# Minibinder mutants against HypC/HupF

The target is the hydrogenase assembly chaperone HypC/HupF.

Target sequence: MCLAIPGKIIQINVEKSSALVDFDGIQQNVIIALILNPEVGKYVIVHAGYAIEQINENDALEAIEQWKAIAEDQNLNLFDIM

Starting binder sequence: HNADPALLRRFRRLIEIDTPTLARFERRAREIVEESGDPDLSAEAVAVYEFFRAELIRFINLYDYLNQ

Structure prediction before any mutation:
């Protein structure tokens, strides 16, 4: 089971309405057509390959920390949880 | 069941983060459907919303099961 793990926008492709998003060192392309005012350096929650919300950094870092701790406790790769 | 209490607290915290996120995304998806005039984008927004909702419900059910 995988819930939304936040990632950081590192590059935006306006033409394709997509972004390269960093998930704890693993980068993936994500569709950003559903969110308002995407910005490089902001965090997004992603589901089904779509960014669904830009969230504040404190909430993002907390969620990332919870998922990293769960992955460590279960001997799982964080990316595999996604 | 026999879940580690720390694991259960982490799951609960993630549910607390994701539940209001789902509510905000529902509002955004509704805006897209009602205001965008774009049927393809609207269909995508609804599908992603339904997927997120289903996953959150499954996660809450897992949490409740482990917390018995």
């Amino acid at each position: 089971m995988c819930l939304a793990i936040p990632g950081k926008i590192i590059q935006i492709n306006v033409e394709k309405s997509s972004a390269l998003v960093d998930f704890d060192g693993i980068q993936q392309n994500v569709i950003i057509a559903l969110i308002l005012n995407p910005e490089v350096g902001k965090y997004v929650i992603v589901h089904a390959g779509y960014a669904i919300e830009q969230i504040n950094e404190n909430d993002a870092l907390e969620a990332i920390e919870q998922w990293k701790a769960i992955a460590e406790d279960q001997n799982l790769n964080l990316f595999d949880i996604m | 069941h026999n879940a580690d209490p720390a694991l259960l607290r982490r799951f609960r915290r993630l549910i607390e983060i994701d539940t209001p996120t789902l509510a905000r995304f529902e509002r955004r998806a509704r805006e897209i459907v009602e205001e965008s005039g774009d049927p393809d984008l609207s269909a995508e927004a609804v599908a992603v919303y339904e997927f997120f909702r289903a996953e959150l419900i499954r996660f809450i059910n897992l949490y409740d099961y482990l917390n018995q």

All structures and binding outcomes here are computed predictions, not measurements.

## The middle and ends of the binding face

Q: Is R28I predicted to weaken or strengthen the binder's grip on the target?

A: It greatly weakens the predicted grip relative to the baseline, meaning the best design so far, here the starting sequence. Arg28, in binder helix 1, hydrogen-bonds to the backbone of target Leu34 and rests against Leu36. The mutant has no reliable modelled pose, perhaps because isoleucine lacks both arginine's reach and its side-chain hydrogen-bond donors.

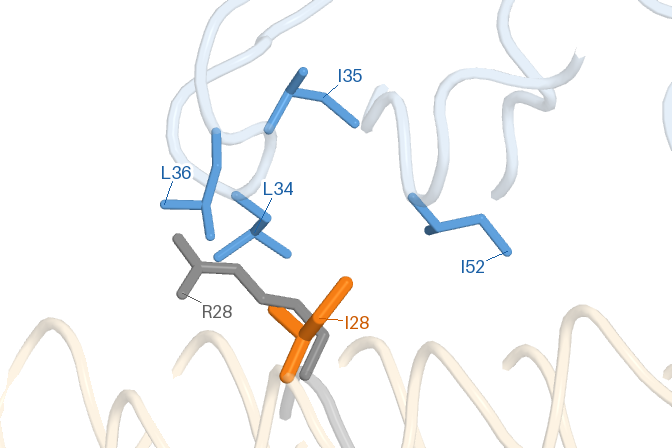
R28I beside target Leu34, Ile35, Leu36 and Ile52, with the old side chain gray, the new one orange and target residues blue. Here and below, any dashes link polar atoms that lie close in one sampled model; some don't hold up in repeat predictions, and the text doesn't count them.

Q: Good or bad for predicted binding: L62T?

A: Very bad. Leu62, in binder helix 2, only grazes target Met1, yet the mutant cannot be placed on the target with confidence. So light a contact does not explain so large a loss.

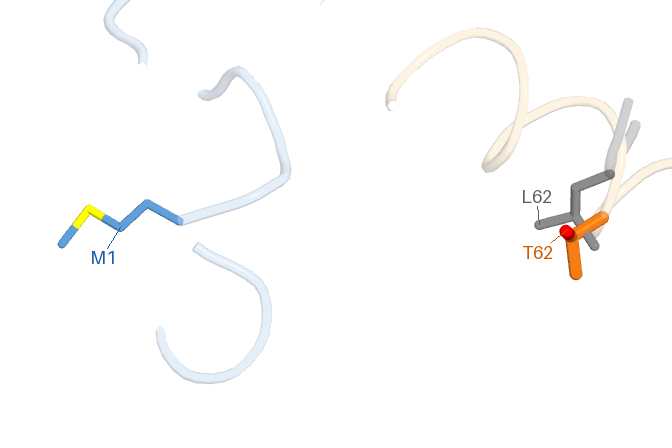
L62T beside target Met1.

Q: If the R10Q mutant were built, would it bind better than the baseline?

A: Probably not; it is predicted to fall far short. Arg10, in binder helix 1, hydrogen-bonds to target Gln66 and lies across Ala69 and Ile70. With glutamine, no convincing complex forms. The shorter, neutral side chain may be unable to span the same stretch of target helix.

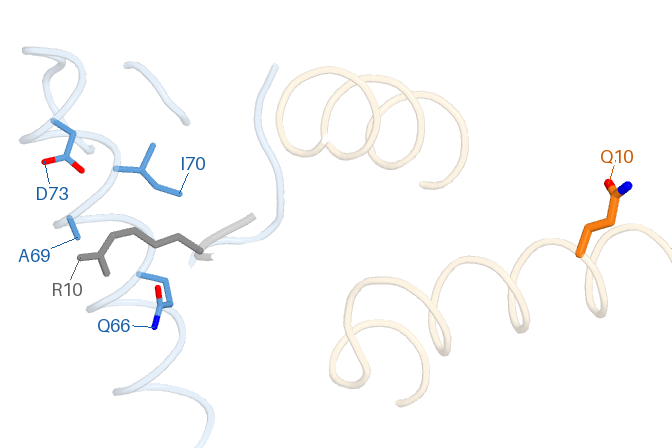
R10Q laid onto the baseline pose, with target Gln66, Ala69, Ile70 and Asp73.

Q: How does F25Y look for binding?

A: Poor; predicted binding deteriorates sharply. Phe25, in binder helix 1, sits against target Leu34 and Ile52, whereas the mutant's placement is uncertain. Tyrosine adds only a hydroxyl, which is probably costly to bury against this hydrophobic patch.

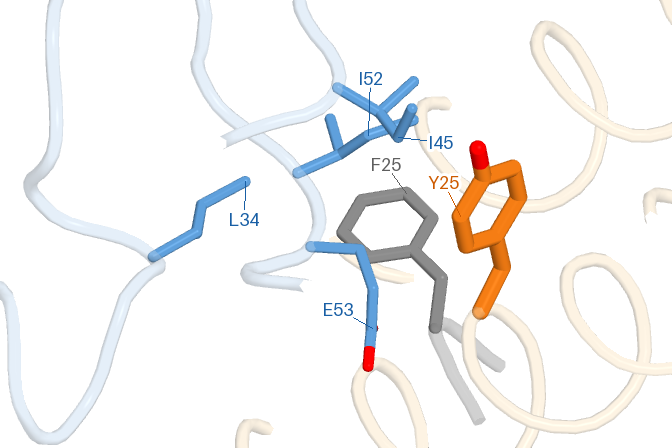
F25Y among target Leu34, Ile45, Ile52 and Glu53.

## Binder helix 1 and the loop before it

Q: Does D4S loosen or tighten the predicted grip?

A: It tightens it, and this mutant becomes the baseline. Binder Asp4, in the loop, has no lasting target contact, while Ser4 brushes target Asp73. Binder Phe52 also trades target His47 for Leu3. Removing a negative charge near the target's aspartate may ease repulsion.

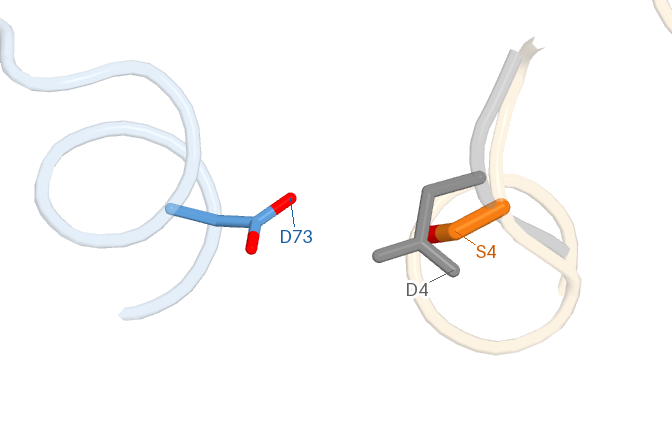
D4S beside target Asp73.

Q: Is R13Y good or bad for binding?

A: Very bad, by prediction. Arg13, in binder helix 1, forms a salt bridge with target Glu62 and leans on Gln66. The mutant finds no dependable pose, plausibly because a neutral ring cannot replace the charge pairing.

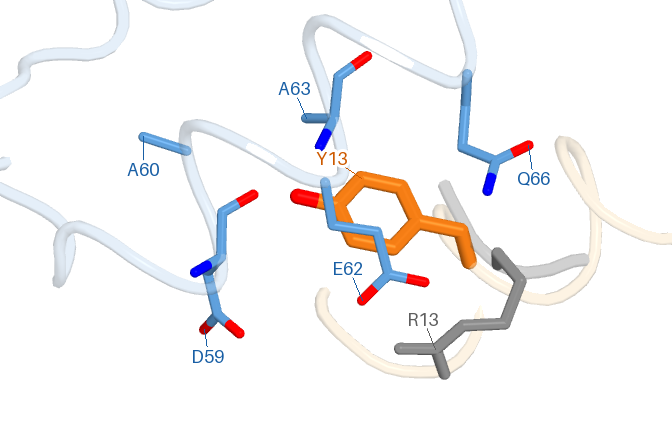
R13Y laid onto the baseline pose, with target Asp59, Glu62, Ala63 and Gln66.

Q: Would an R28K mutant beat the baseline at binding the target?

A: Probably not; it is expected to fall short. Binder Lys28 keeps the hydrogen bond to the backbone of target Leu34, adds another to that of Ile52, and forms a salt bridge with Glu53. However, the packing against target Leu36 disappears, and binder Ile32 loses target Leu34. The packing that comes with arginine seems to be worth more than the added polar contacts.

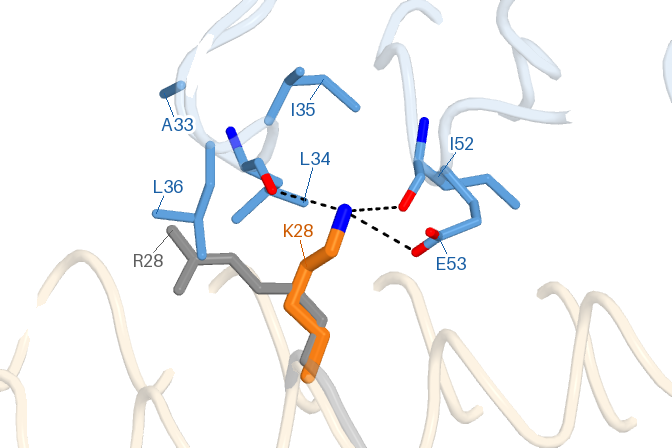
R28K with target Leu34, Leu36, Ile52 and Glu53.

Q: What is the binding outlook for L14P?

A: Poor; computed binding drops steeply. Leu14, in binder helix 1, nestles against target Ala63, Gln66 and Trp67, and the mutant yields no trustworthy complex. Proline lacks a backbone amide hydrogen, so it probably disrupts the helix as well as removing leucine's hydrophobic surface.

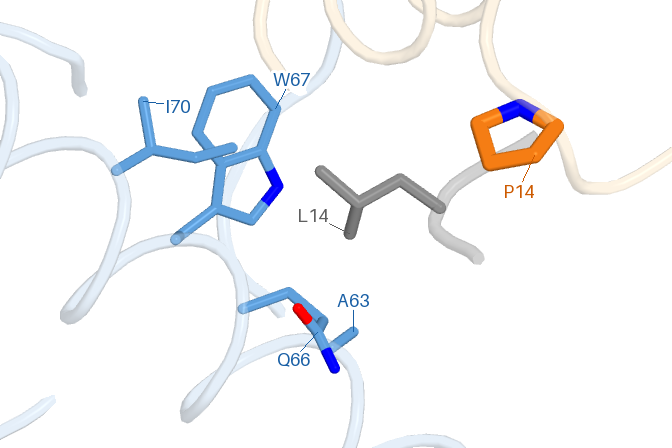
L14P laid onto the baseline pose, with target Ala63, Gln66, Trp67 and Ile70.

## Along binder helix 2

Q: Does F51S weaken or strengthen the binder's hold?

A: It strengthens the predicted hold, and joins D4S in the baseline. Binder Phe51 rests against target His47, whereas Ser51 hydrogen-bonds to it. Binder Phe52 gains packing and a backbone hydrogen bond with that histidine, and binder Phe59 now reaches target Trp67. Removing the bulky ring may let the helix settle closer.

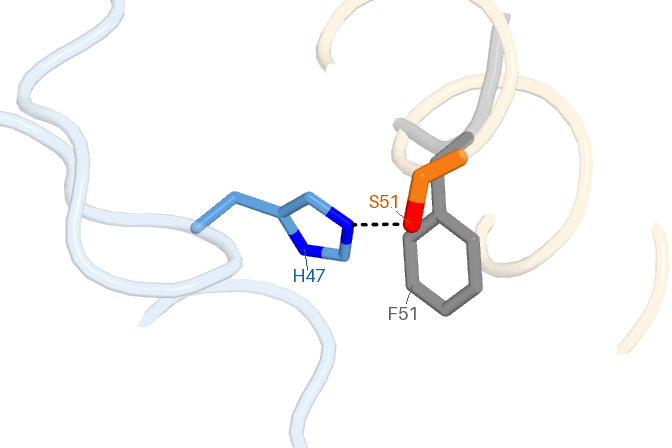
F51S beside target His47.

Q: Good or bad for modelled binding: V48H?

A: Bad, by a wide margin. Binder Val48 fits against target Leu34 and Tyr50; histidine keeps Tyr50 but exchanges Leu34 for target Ala48. Farther away, binder Arg13 loses its salt bridge to target Glu62, and binder Thr21 leaves target Ile45. A larger, polar ring in this hydrophobic spot probably disturbs the wider fit.

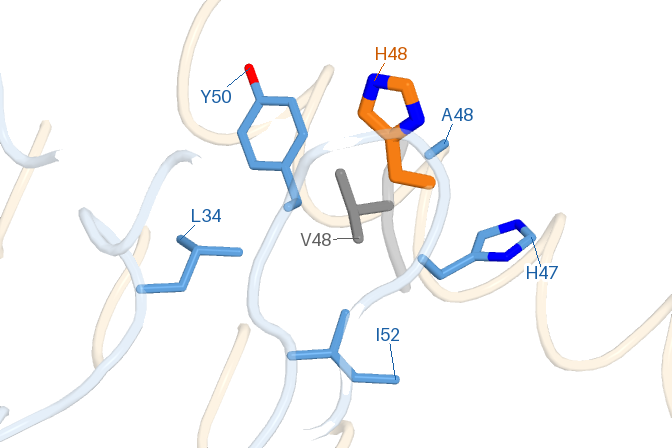
V48H among target Leu34, His47, Ala48, Tyr50 and Ile52.

Q: If S51D were made, would it outdo the baseline?

A: Probably not; predicted binding is about even, so Ser51 stays. Binder Asp51 retains the hydrogen bond to target His47 and also presses against it. Serine and aspartate together suggest that a small, polar side chain suits this position better than phenylalanine.

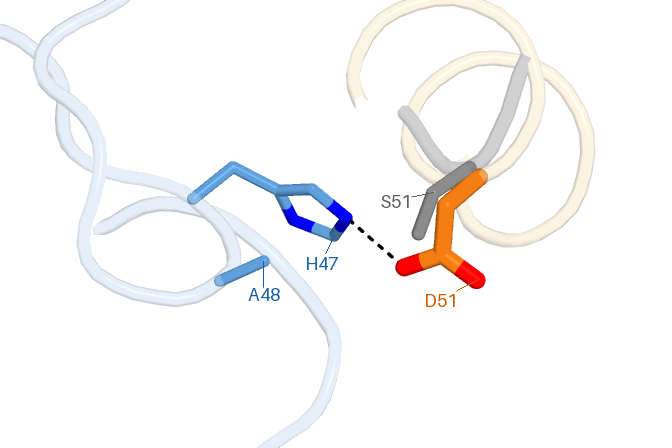
S51D beside target His47 and Ala48.

Q: How does L41K look for binding?

A: Unremarkable, with predicted binding essentially unchanged, and the baseline keeps leucine. Binder Leu41 lies against target Ala33 and Leu34, which lysine merely skims. Close packing here appears dispensable.

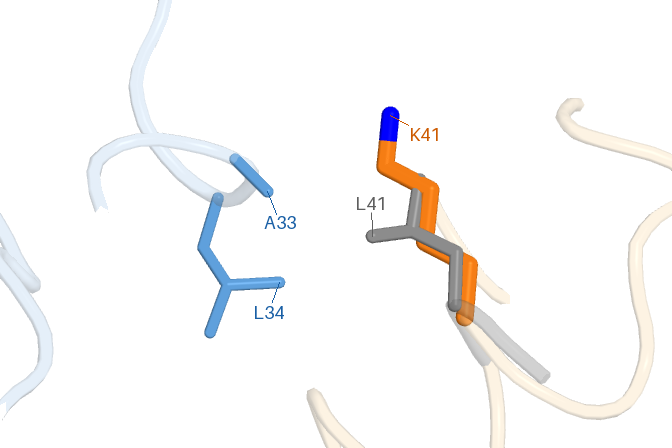
L41K beside target Ala33 and Leu34.

Q: Is E44L expected to weaken or strengthen the grip?

A: Neither, so it is not carried forward. Binder Glu44 touches and hydrogen-bonds to target Tyr50. Leucine gives up that bond but contacts both target Tyr50 and Leu34. The extra packing may compensate, or the bond may matter little.

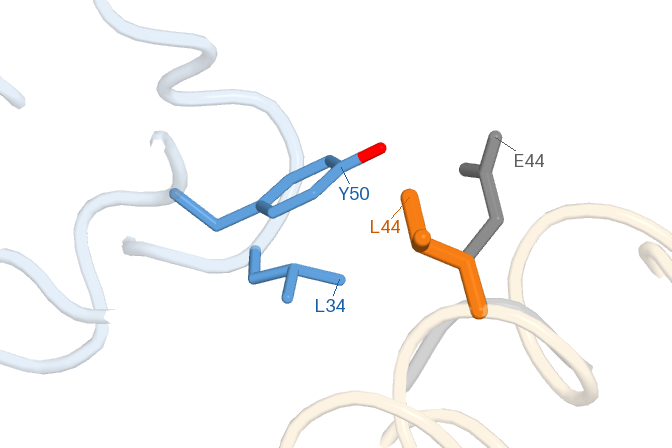
E44L beside target Leu34 and Tyr50.

Q: Is L62K good or bad for binding?

A: Bad, with a large predicted loss. Binder Leu62 lightly touches target Met1, while Lys62 has no persistent partner and the binder shifts position. Binder Phe11 gains target Trp67 and binder Phe52 gains target Ile45, but binder Arg10 slips off target Ala69 and Ile70, and binder Ile17 off target Ala63. Since threonine also fares badly, leucine may support the binder's own fold, though the contacts do not establish this.

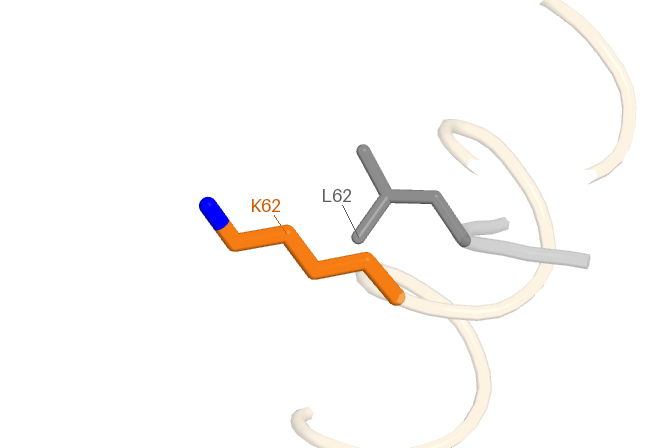
L62K with the baseline binder laid onto the new pose and no target residue near enough to draw.

## Around target Glu62 and His47

Q: Assuming I17M were built, would it bind better than the baseline?

A: Most likely, yes; predicted binding improves, and the substitution enters the baseline. In binder helix 1, Met17 meets target Glu62 and Ala63, just as Ile17 does. Binder Thr21 loses packing against target Ile45 and Glu53, and binder Glu44 loses its hydrogen bond to target Tyr50. These changes do not explain the gain, although flexible, unbranched methionine may suit the helix better.

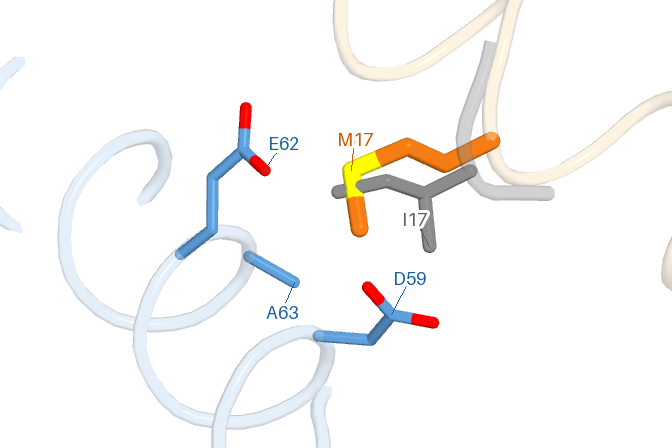
I17M with target Asp59, Glu62 and Ala63.

Q: What is the binding outlook for E55A?

A: Unremarkable; computed binding holds level, and the baseline stands. Glu55, in binder helix 2, rests on target His47, while alanine only brushes target Cys2, Leu3 and His47. Binder Ser51 gains a backbone hydrogen bond with that histidine, which may offset the lost packing.

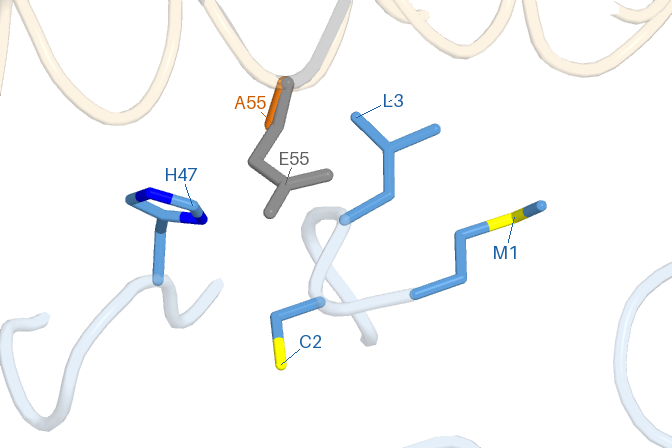
E55A among target Met1, Cys2, Leu3 and His47.

## The whole interface

The best design carries D4S, F51S and I17M. Its interface is modelled with confidence, and it is predicted to bind far better than the start.

Final binder sequence: HNASPALLRRFRRLIEMDTPTLARFERRAREIVEESGDPDLSAEAVAVYESFRAELIRFINLYDYLNQ

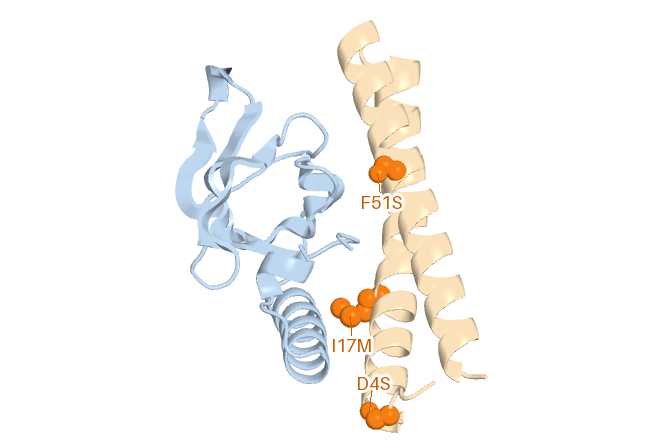
The final complex, with the target pale blue, the binder pale orange and the side chains from D4S, I17M and F51S as orange spheres.

Along the target helix from Glu62 to Ile70, the predictions favor binder Arg10 and Arg13, which combine packing with polar bonds, and helix-friendly hydrophobic residues at Leu14 and Met17. Near target Asp73, they prefer serine to aspartate at binder position 4.

Around target Leu34, Tyr50 and Ile52, they favor the binder's nonpolar Phe25 and Val48, with Arg28 reaching the target loop's backbone. Target His47 is best met by a small hydrogen-bonding side chain at binder position 51, while binder Phe52 and Phe59 supply aromatic packing. Binder positions 41, 44 and 55 each tolerate the substitution tried.

The predictions argue against replacing the arginines at binder positions 10, 13 and 28, adding polar groups at 25 or 48, putting proline at 14, or swapping Leu62 for a polar residue, however little it touches the target.